# Editing a helical minibinder against LolD

The target was LolD, the ATP-binding subunit of a bacterial lipoprotein-releasing system, and the binder was an 87-residue helical miniprotein. All structures and binding effects described here were computed, and only experiments could confirm them.

Target sequence: MEGEIISIVGHSGSGKSTLLHILGLIDLPTSGRVLIGDKECSSSSDYELTELRKKHLGFIYQFHHLLPEFSAIENLKIANMVASESQLVKSEAELLELLGKFRLKDKANNYPSQLSGGERQRVAIARAMVNQPKVILADEPTGNLDRYNANVVLSLLLENVRKENIATIIVTHNMELAKKTDKVFLLENKEVGVIK

Starting binder: MKLFEIFMKLLEAIRDNNEEEALKYLDMFDERVKKIAKRRGIEPVEFDVEEEKEKLVEIMRKLSGPDKMIAAFNKIQQLYYLALKQQ

Predicted complex (target, then binder):
């Protein structure tokens, strides 16, 4: 459903990251099919898959992978440049506003080494949203954070994806965090069971 | 010129399919990253800049649009990590 936030819960080694990558069209499944709308993407060319990813998908990873030599706002500028047509490049004011939604406006010129783990993860989330994706795929988005910071980061993620009506899939092992989402699915033995 | 500005100019040249400018800024990027590595005491993995230039030109000629930009960015990011994070 558009704007729906779901979670997929499984333990380490359950195949949840693999499932997320197939849903993101990063890996092709060994068997089965991947459909977006009525189009089968598991047999699509690399060009078509790249267009779908560019237009529609944002990724949040457990490890932020920010470019250490670039400030928070510079990391956003690069992501915006790579994914955008030249006339769609966001202004510095627009990028600052986005950082402000994650309580980072006063940290915009800070480098990753000057940020806490929670702050770095919030920059990474803002980066995933910079090109206004239709879907965000998050792989353990708070997995490296203590409980307090994980709750803060998750609350900001959920608040912002709901405001922007972005469909969001979160893969996690933490059921307490998963129950804050709209629907929870359980992944066992590399199969997805519907919990409701 | 700061590393960020070089990086953005390189990406702009690639987007605009300007091979001459892209190779110019790749040279500047390589030089700047190596200076940063030296200042930090990091010993980067040696790579052949001329080989990497050929790979970038192949990307620019073979791909277009977002395919080109993503492939080029991944290549530049890989070179960045080799130069700065190997230690």
């Amino acid at each position: 459903m558009e704007g729906e936030i779901i979670s997929i819960v499984g333990h380490s080694g359950s195949g949840k990251s693999t499932l997320l990558h197939i849903l993101g069209l990063i890996d092709l499944p060994t068997s089965g099919r991947v459909l977006i709308g009525d189009k089968e993407c598991s047999s699509s060319s690399d060009y078509e898959l790249t267009e779908l990813r560019k237009k529609h998908l944002g990724f949040i990873y457990q490890f932020h992978h920010l470019l250490p030599e670039f400030s928070a706002i510079e990391n956003l500028k690069i992501a915006n440049m790579v994914a955008s047509e030249s006339q769609l490049v966001k202004s510095e004011a627009e990028l600052l506003e986005l950082l402000g939604k994650f309580r980072l406006k006063d940290k915009a010129n800070n480098y990753p080494s000057q940020l806490s783990g929670g702050e770095r993860q919030r920059v990474a989330i803002a980066r995933a949203m910079v090109n206004q994706p239709k879907v965000i795929l998050a792989d353990e988005p708070t997995g490296n954070l203590d409980r307090y910071n994980a709750n803060v980061v998750l609350s900001l993620l959920l608040e912002n994806v709901r405001k922007e009506n972005i469909a969001t899939i979160i893969v996690t092992h933490n059921m307490e965090l998963a129950k804050k989402t709209d629907k929870v699915f359980l992944l066992e033995n590399k199969e997805v069971g519907v919990i409701k | 010129m700061k590393l960020f500005e070089i990086f953005m100019k390189l990406l702009e040249a690639i987007r605009d399919n300007n091979e001459e400018e892209a190779l110019k800024y790749l040279d500047m990027f390589d030089e700047r990253v190596k200076k940063i590595a030296k200042r930090r005491g990091i010993e980067p993995v040696e790579f052949d800049v001329e080989e990497e230039k050929e790979k970038l030109v192949e990307i620019m000629r073979k791909l277009s649009g977002p395919d080109k930009m993503i492939a080029a960015f991944n290549k530049i990011q890989q070179l960045y990590y080799l130069a700065l994070k190997q230690q």

The site combined a hydrophobic stretch of target helix (I78, M81, V82) with a nearby loop (L67, P68, E69, F70), bordered by charged residues such as E51, K54, E74 and K77. The binder faced it mainly with helices 1 and 4. Each step was made on the best design so far, called the current lead, and compared with it.

## Step 1: I70→S

Binder edit I70→S, in helix 4, left predicted binding about the same. Isoleucine had only grazed target V82, and the small, polar serine did likewise, so there was probably little packing to lose. The starting design remained the current lead.

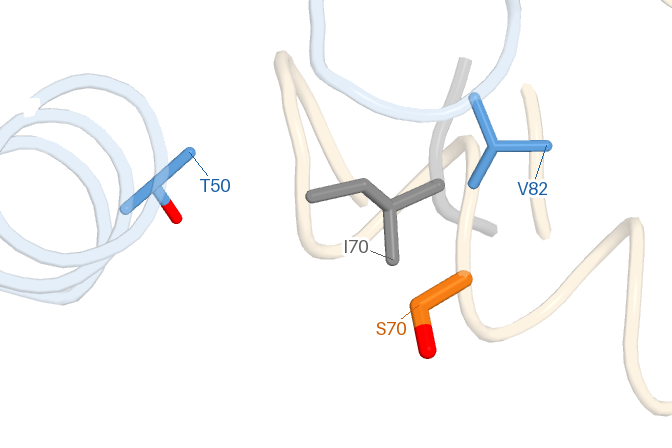
Binder edit I70→S near target T50 and V82, with the old side chain in gray, the new one in orange and target residues in blue. Here and below, any dashes link polar atoms that lie close in one sampled model; the description keeps to bonds found in a majority of the models.

## Step 2: M69→F

With M69→F in binder helix 4, the design came out far behind in the prediction and was dropped. Methionine had made light contact with target V82, whereas the variant could not be placed reliably on the target. A rigid ring may not fit where a flexible chain did, though no clash could be established.

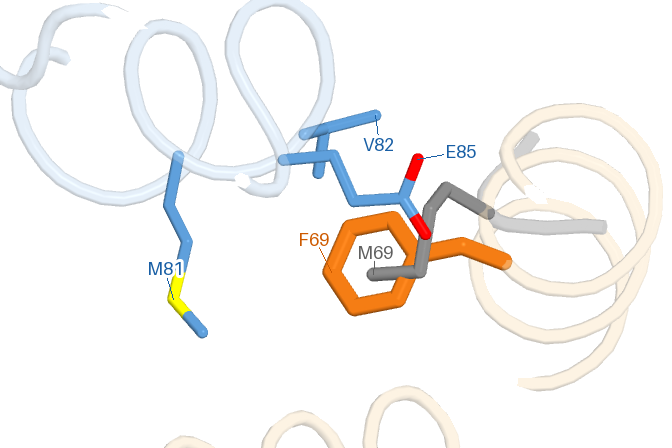
Binder edit M69→F with target M81, V82 and E85.

## Step 3: L11→F

The edit L11→F in binder helix 1 was level by the score and was not kept. Leucine had rested against target M81, which phenylalanine only brushed. The position apparently tolerated a larger hydrophobic group without drawing any benefit from it.

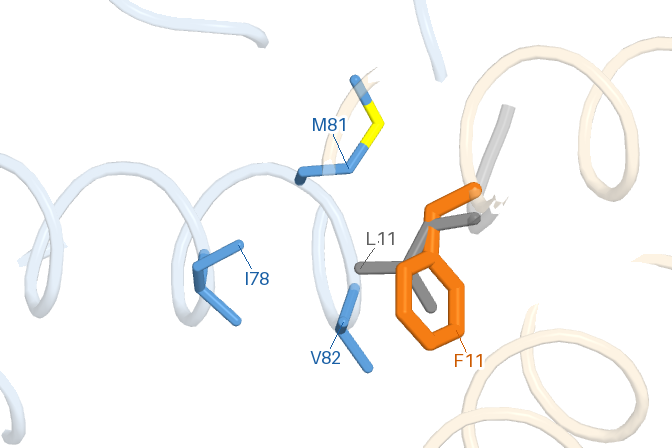
Binder edit L11→F with target I78, M81 and V82.

## Step 4: R15→E

Predicted binding was weaker after R15→E in binder helix 1, so arginine stayed. It had lain against target M81 and S86, and glutamate scarcely reached either. Binder M8 also lost contact with target I78, and binder P66 with target E51. Arginine's long carbon stem can cover a methionine, which the shorter, acidic glutamate probably did less well.

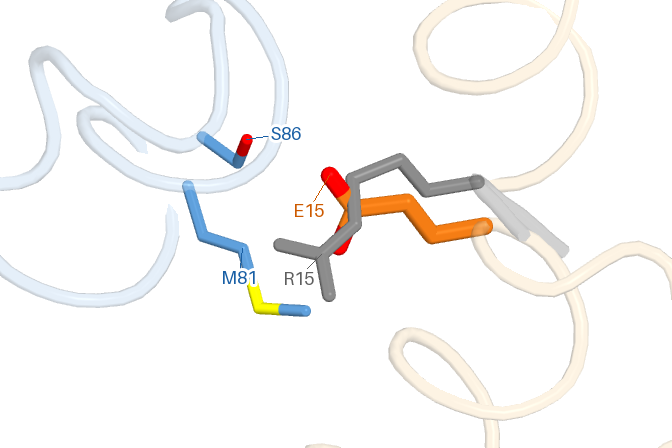
Binder edit R15→E with target M81 and S86.

## Step 5: F7→L

The design with F7→L, in binder helix 1, came out ahead in the prediction and became the current lead. Both side chains packed against target F70 and I78, while binder P66 lost its contact with target E51. These contacts did not explain the gain, although the smaller leucine may have fitted more comfortably against the same hydrophobic pair.

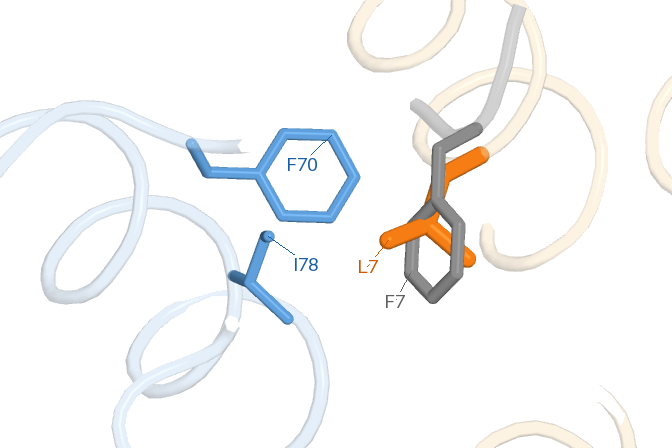
Binder edit F7→L with target F70 and I78.

## Step 6: P66→V

P66→V, in binder helix 4, was expected to enhance affinity and joined L7 in the current lead. Proline had only skimmed target E85, whereas valine settled against both A83 and E85. Its branched hydrocarbon plausibly filled this edge of the site better, and removing the proline ring may also have freed the backbone.

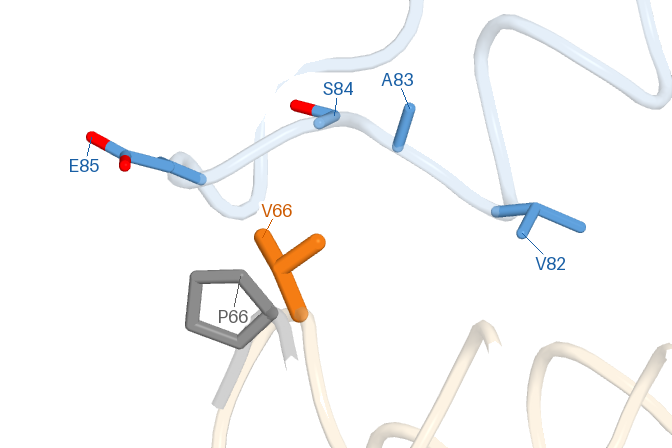
Binder edit P66→V with target V82, A83, S84 and E85.

## Step 7: Y80→H

Changing binder Y80→H in helix 4 made no real difference to the prediction, and tyrosine was retained. It had packed on target P68 and E69 and hydrogen-bonded to the E69 backbone. Histidine gave up P68 but still packed on E69 and formed a hydrogen bond with it. Either polar ring seemed able to serve this loop.

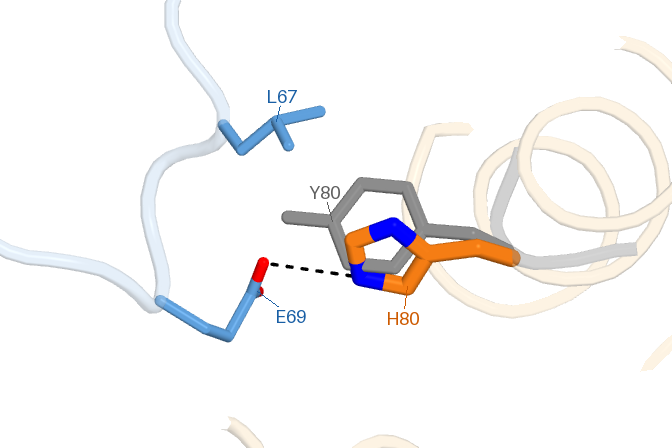
Binder edit Y80→H with target L67 and E69, the old binder laid onto the new pose.

## Step 8: K85→H

K85→H, near the end of binder helix 4, tied with the current lead by the score and was set aside. Lysine and histidine each made only glancing contact with target P68, suggesting that this rim position contributed little in either form.

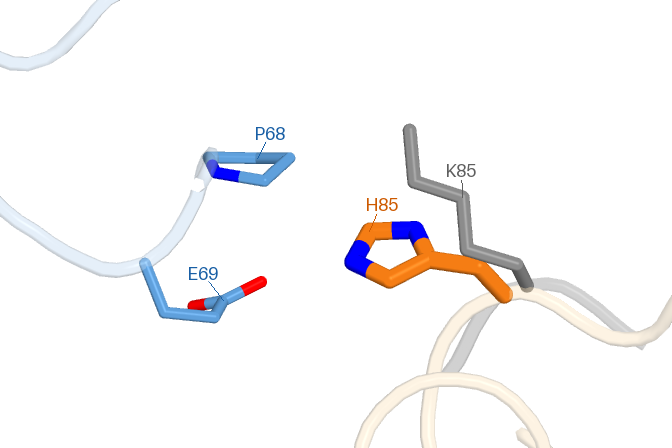
Binder edit K85→H with target P68 and E69.

## Step 9: L3→A

The L3→A variant, edited in binder helix 1, was expected to be a much weaker binder and was discarded. Leucine had spanned target E69 and F70, while alanine reached only F70. A methyl group buries far less surface than a leucine side chain, so the edit probably left the loop poorly covered.

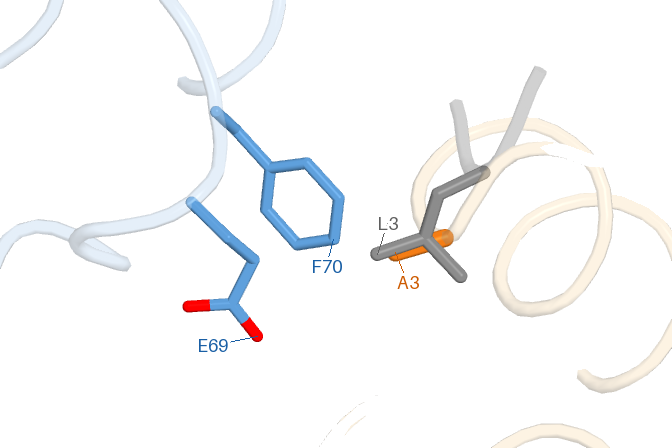
Binder edit L3→A with target E69 and F70.

## Step 10: K85→R

Predicted binding was essentially unchanged by K85→R in binder helix 4, and the current lead stood. Arginine lacked even lysine's faint contact with target P68, and binder Y80 lost its hydrogen bond to the target E69 backbone. That particular bond therefore appeared dispensable.

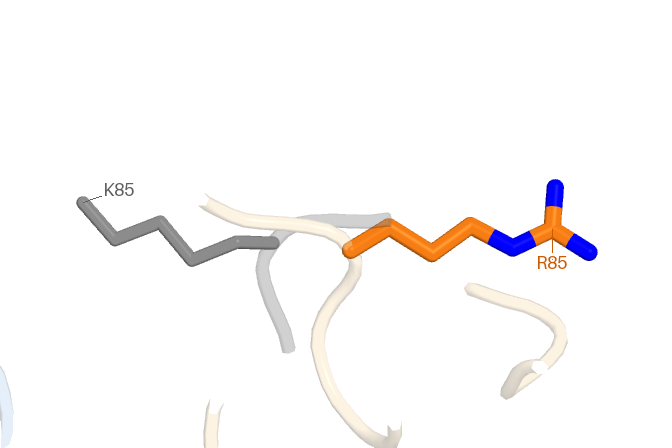
Binder edit K85→R, the old binder laid onto the new pose, with no target residue close enough to draw.

## Step 11: F4→R

F4→R in binder helix 1 was far inferior by the score and was not adopted. Phenylalanine had nestled among target F70, E74, K77 and I78, but the arginine variant gave no trustworthy bound arrangement. Although arginine could in principle pair with E74, it would bring charge against F70 and I78 and close to the positive K77. The site likely needed the nonpolar ring.

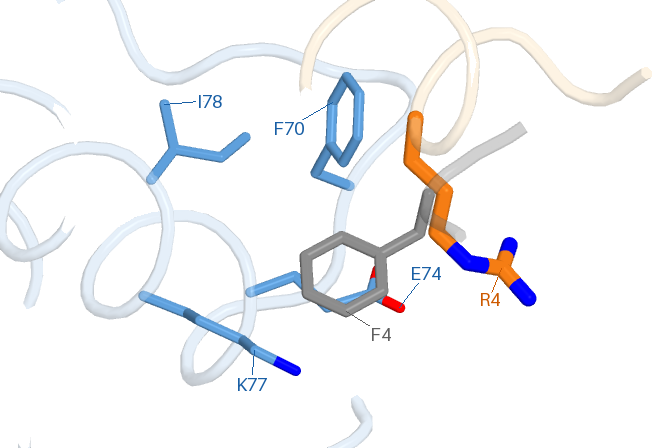
Binder edit F4→R with target F70, E74, K77 and I78.

## Step 12: R15→P

The edit R15→P in binder helix 1 was expected to reduce affinity sharply, and arginine stayed again. Proline made no lasting contact in place of arginine's packing on target M81, and binder E12 lost M81 too. As with glutamate, reach was lost. Proline also lacks the backbone NH that a helix uses for hydrogen bonding, so distortion may have added to the cost.

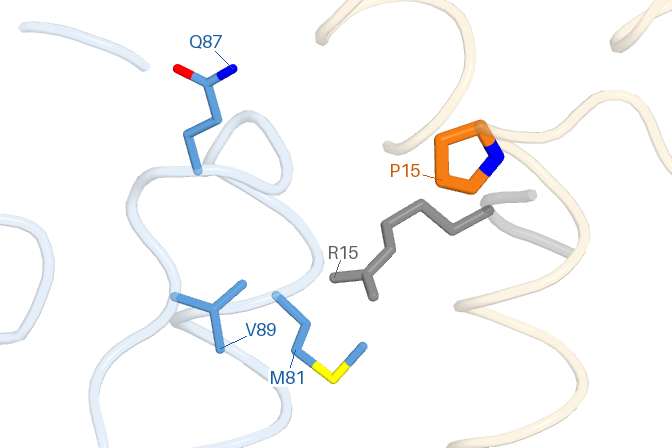
Binder edit R15→P with target M81, Q87 and V89.

## Step 13: L7→F, I14→V, E46→P and V66→P

Together, binder edits L7→F, I14→V, E46→P and V66→P came out behind in the prediction, and none was carried forward. F7 kept target F70 and I78 and added L67, while P66 traded target A83 and E85 for K54. Position 14 in helix 1 and position 46 in a loop had no stable target contact before or after. Binder D67 gained a hydrogen bond to target T50 and a salt bridge to target R53.

The set reversed the edits kept in steps 5 and 6, which plausibly explained the decline, although no single edit could be blamed. New polar contacts did not guarantee a better prediction.

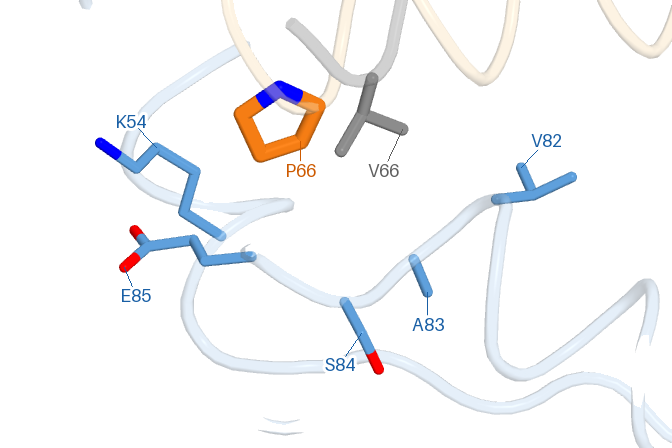
Binder edit V66→P with target K54, V82, A83, S84 and E85.

## Step 14: E52→K, I70→F, Y81→R and K85→H

The combination of binder edits E52→K, I70→F, Y81→R and K85→H was superior by the score, and all four entered the current lead. Where isoleucine had grazed target V82, binder F70 lay against target K54, V82 and A83. Binder H85 packed on target P68, which lysine had only brushed. Position 52 in helix 3 and position 81 in helix 4 stayed clear of the target.

Elsewhere, binder R40 added packing on target E69. Binder Y80 exchanged its hydrogen bond to the E69 backbone for another to the same residue, and moved from target P68 to target F70. The new ring at binder position 70 was a plausible contributor, since it covered nonpolar surface that isoleucine and serine had hardly used. It was never tested alone, however, and K85→H alone had been neutral, so the credit belonged to the set.

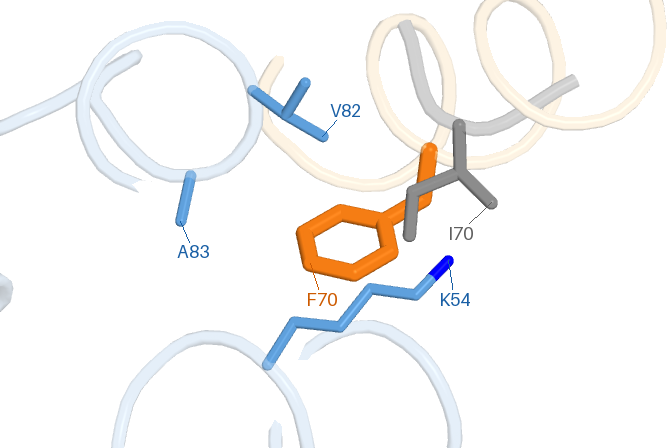
Binder edit I70→F with target K54, V82 and A83.

## Step 15: E46→D

Predicted binding was weaker with E46→D in a binder loop, and the edit was dropped. Neither acid made a stable contact with the target, but binder R40 lost its packing on target E69. Shortening the side chain may have shifted the loop and the adjoining helix 2, though the contacts left the cause uncertain.

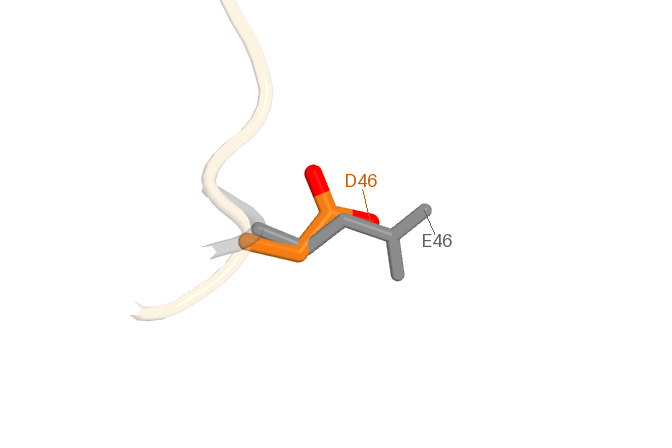
Binder edit E46→D, the old binder laid onto the new pose, with no target residue close enough to draw.

## Step 16: R39→E

R39→E in binder helix 2 came out even in the prediction and was not kept. Neither residue engaged the target, which probably explained why reversing the charge mattered so little, even next to binder R40.

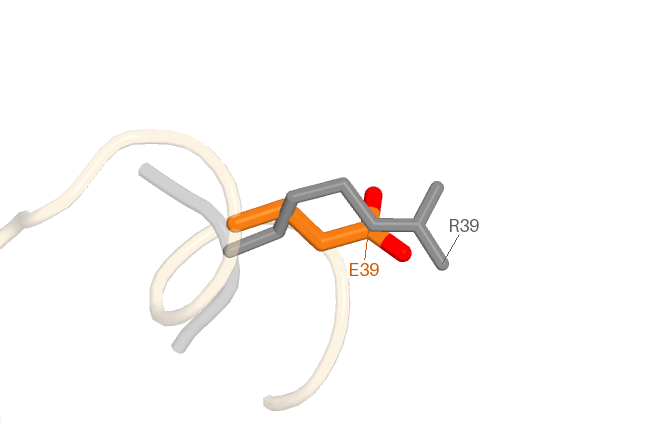
Binder edit R39→E, with no target residue close enough to draw.

## Step 17: K9→R

Expected affinity held steady with K9→R in binder helix 1, leaving the current lead in place. The edit preserved a positive charge at a position where neither side chain made persistent contact with the target.

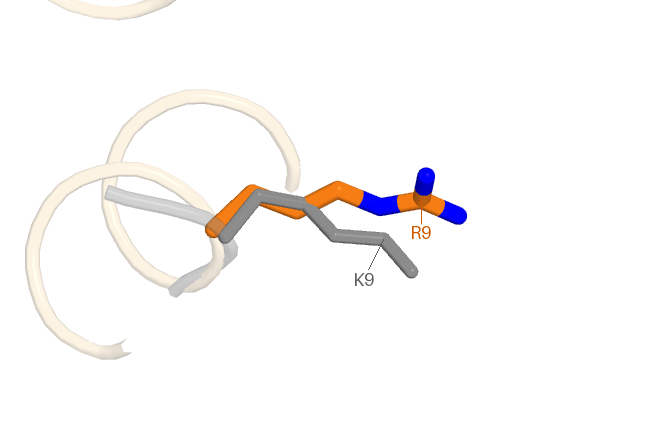
Binder edit K9→R, with no target residue close enough to draw.

## Step 18: S64→Y

The S64→Y variant, edited in the binder loop before helix 4, was inferior by the score and was not retained. Serine had just reached target Y47, and tyrosine packed against it. Binder V66 gained target E51 and binder Q77 gained target L67, but binder Y80 lost target F70. The bulky ring may have nudged the binder into a less favorable position, though the contacts alone did not account for the decline.

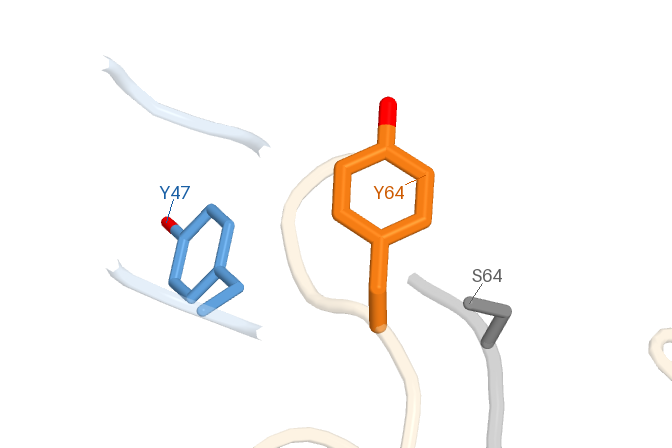
Binder edit S64→Y with target Y47.

## The final design

The best design was that of step 14, carrying F7→L, E52→K, P66→V, I70→F, Y81→R and K85→H. It came out far ahead of the start in the prediction, with a confidently modelled interface.

Final binder: MKLFEILMKLLEAIRDNNEEEALKYLDMFDERVKKIAKRRGIEPVEFDVEEKKEKLVEIMRKLSGVDKMFAAFNKIQQLYRLALHQQ

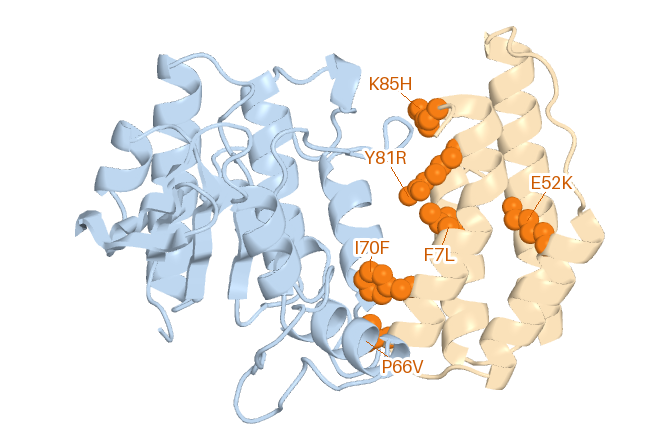
The final complex, with the target in pale blue, the binder in pale orange and side chains that differ from the start as orange spheres.

## What this target wants from a binder

The predictions favored hydrophobic cover from binder helix 1 over target F70 and I78: leucine rather than alanine at position 3, phenylalanine at 4, and leucine rather than phenylalanine at 7. Target M81 was covered by binder M8, L11, E12 and R15, with the long arginine preferred at 15.

On binder helix 4, they favored valine at 66, which finally lay against target K54 and K55, and methionine at 69, against target V82. Binder F73 covered target I78 and V82, and phenylalanine at binder position 70 was favored as part of a group. Target E69 was met by a salt bridge from binder R40 and a hydrogen bond from position 80, where tyrosine and histidine did equally well.

The predictions argued against arginine at binder position 4, glutamate or proline at 15, the aromatic rings tried at 64 and 69, and shortening E46 to aspartate. Single edits at 9, 39 and 85 changed little. Overall, they favored a close fit to the hydrophobic patch over simply adding contacts.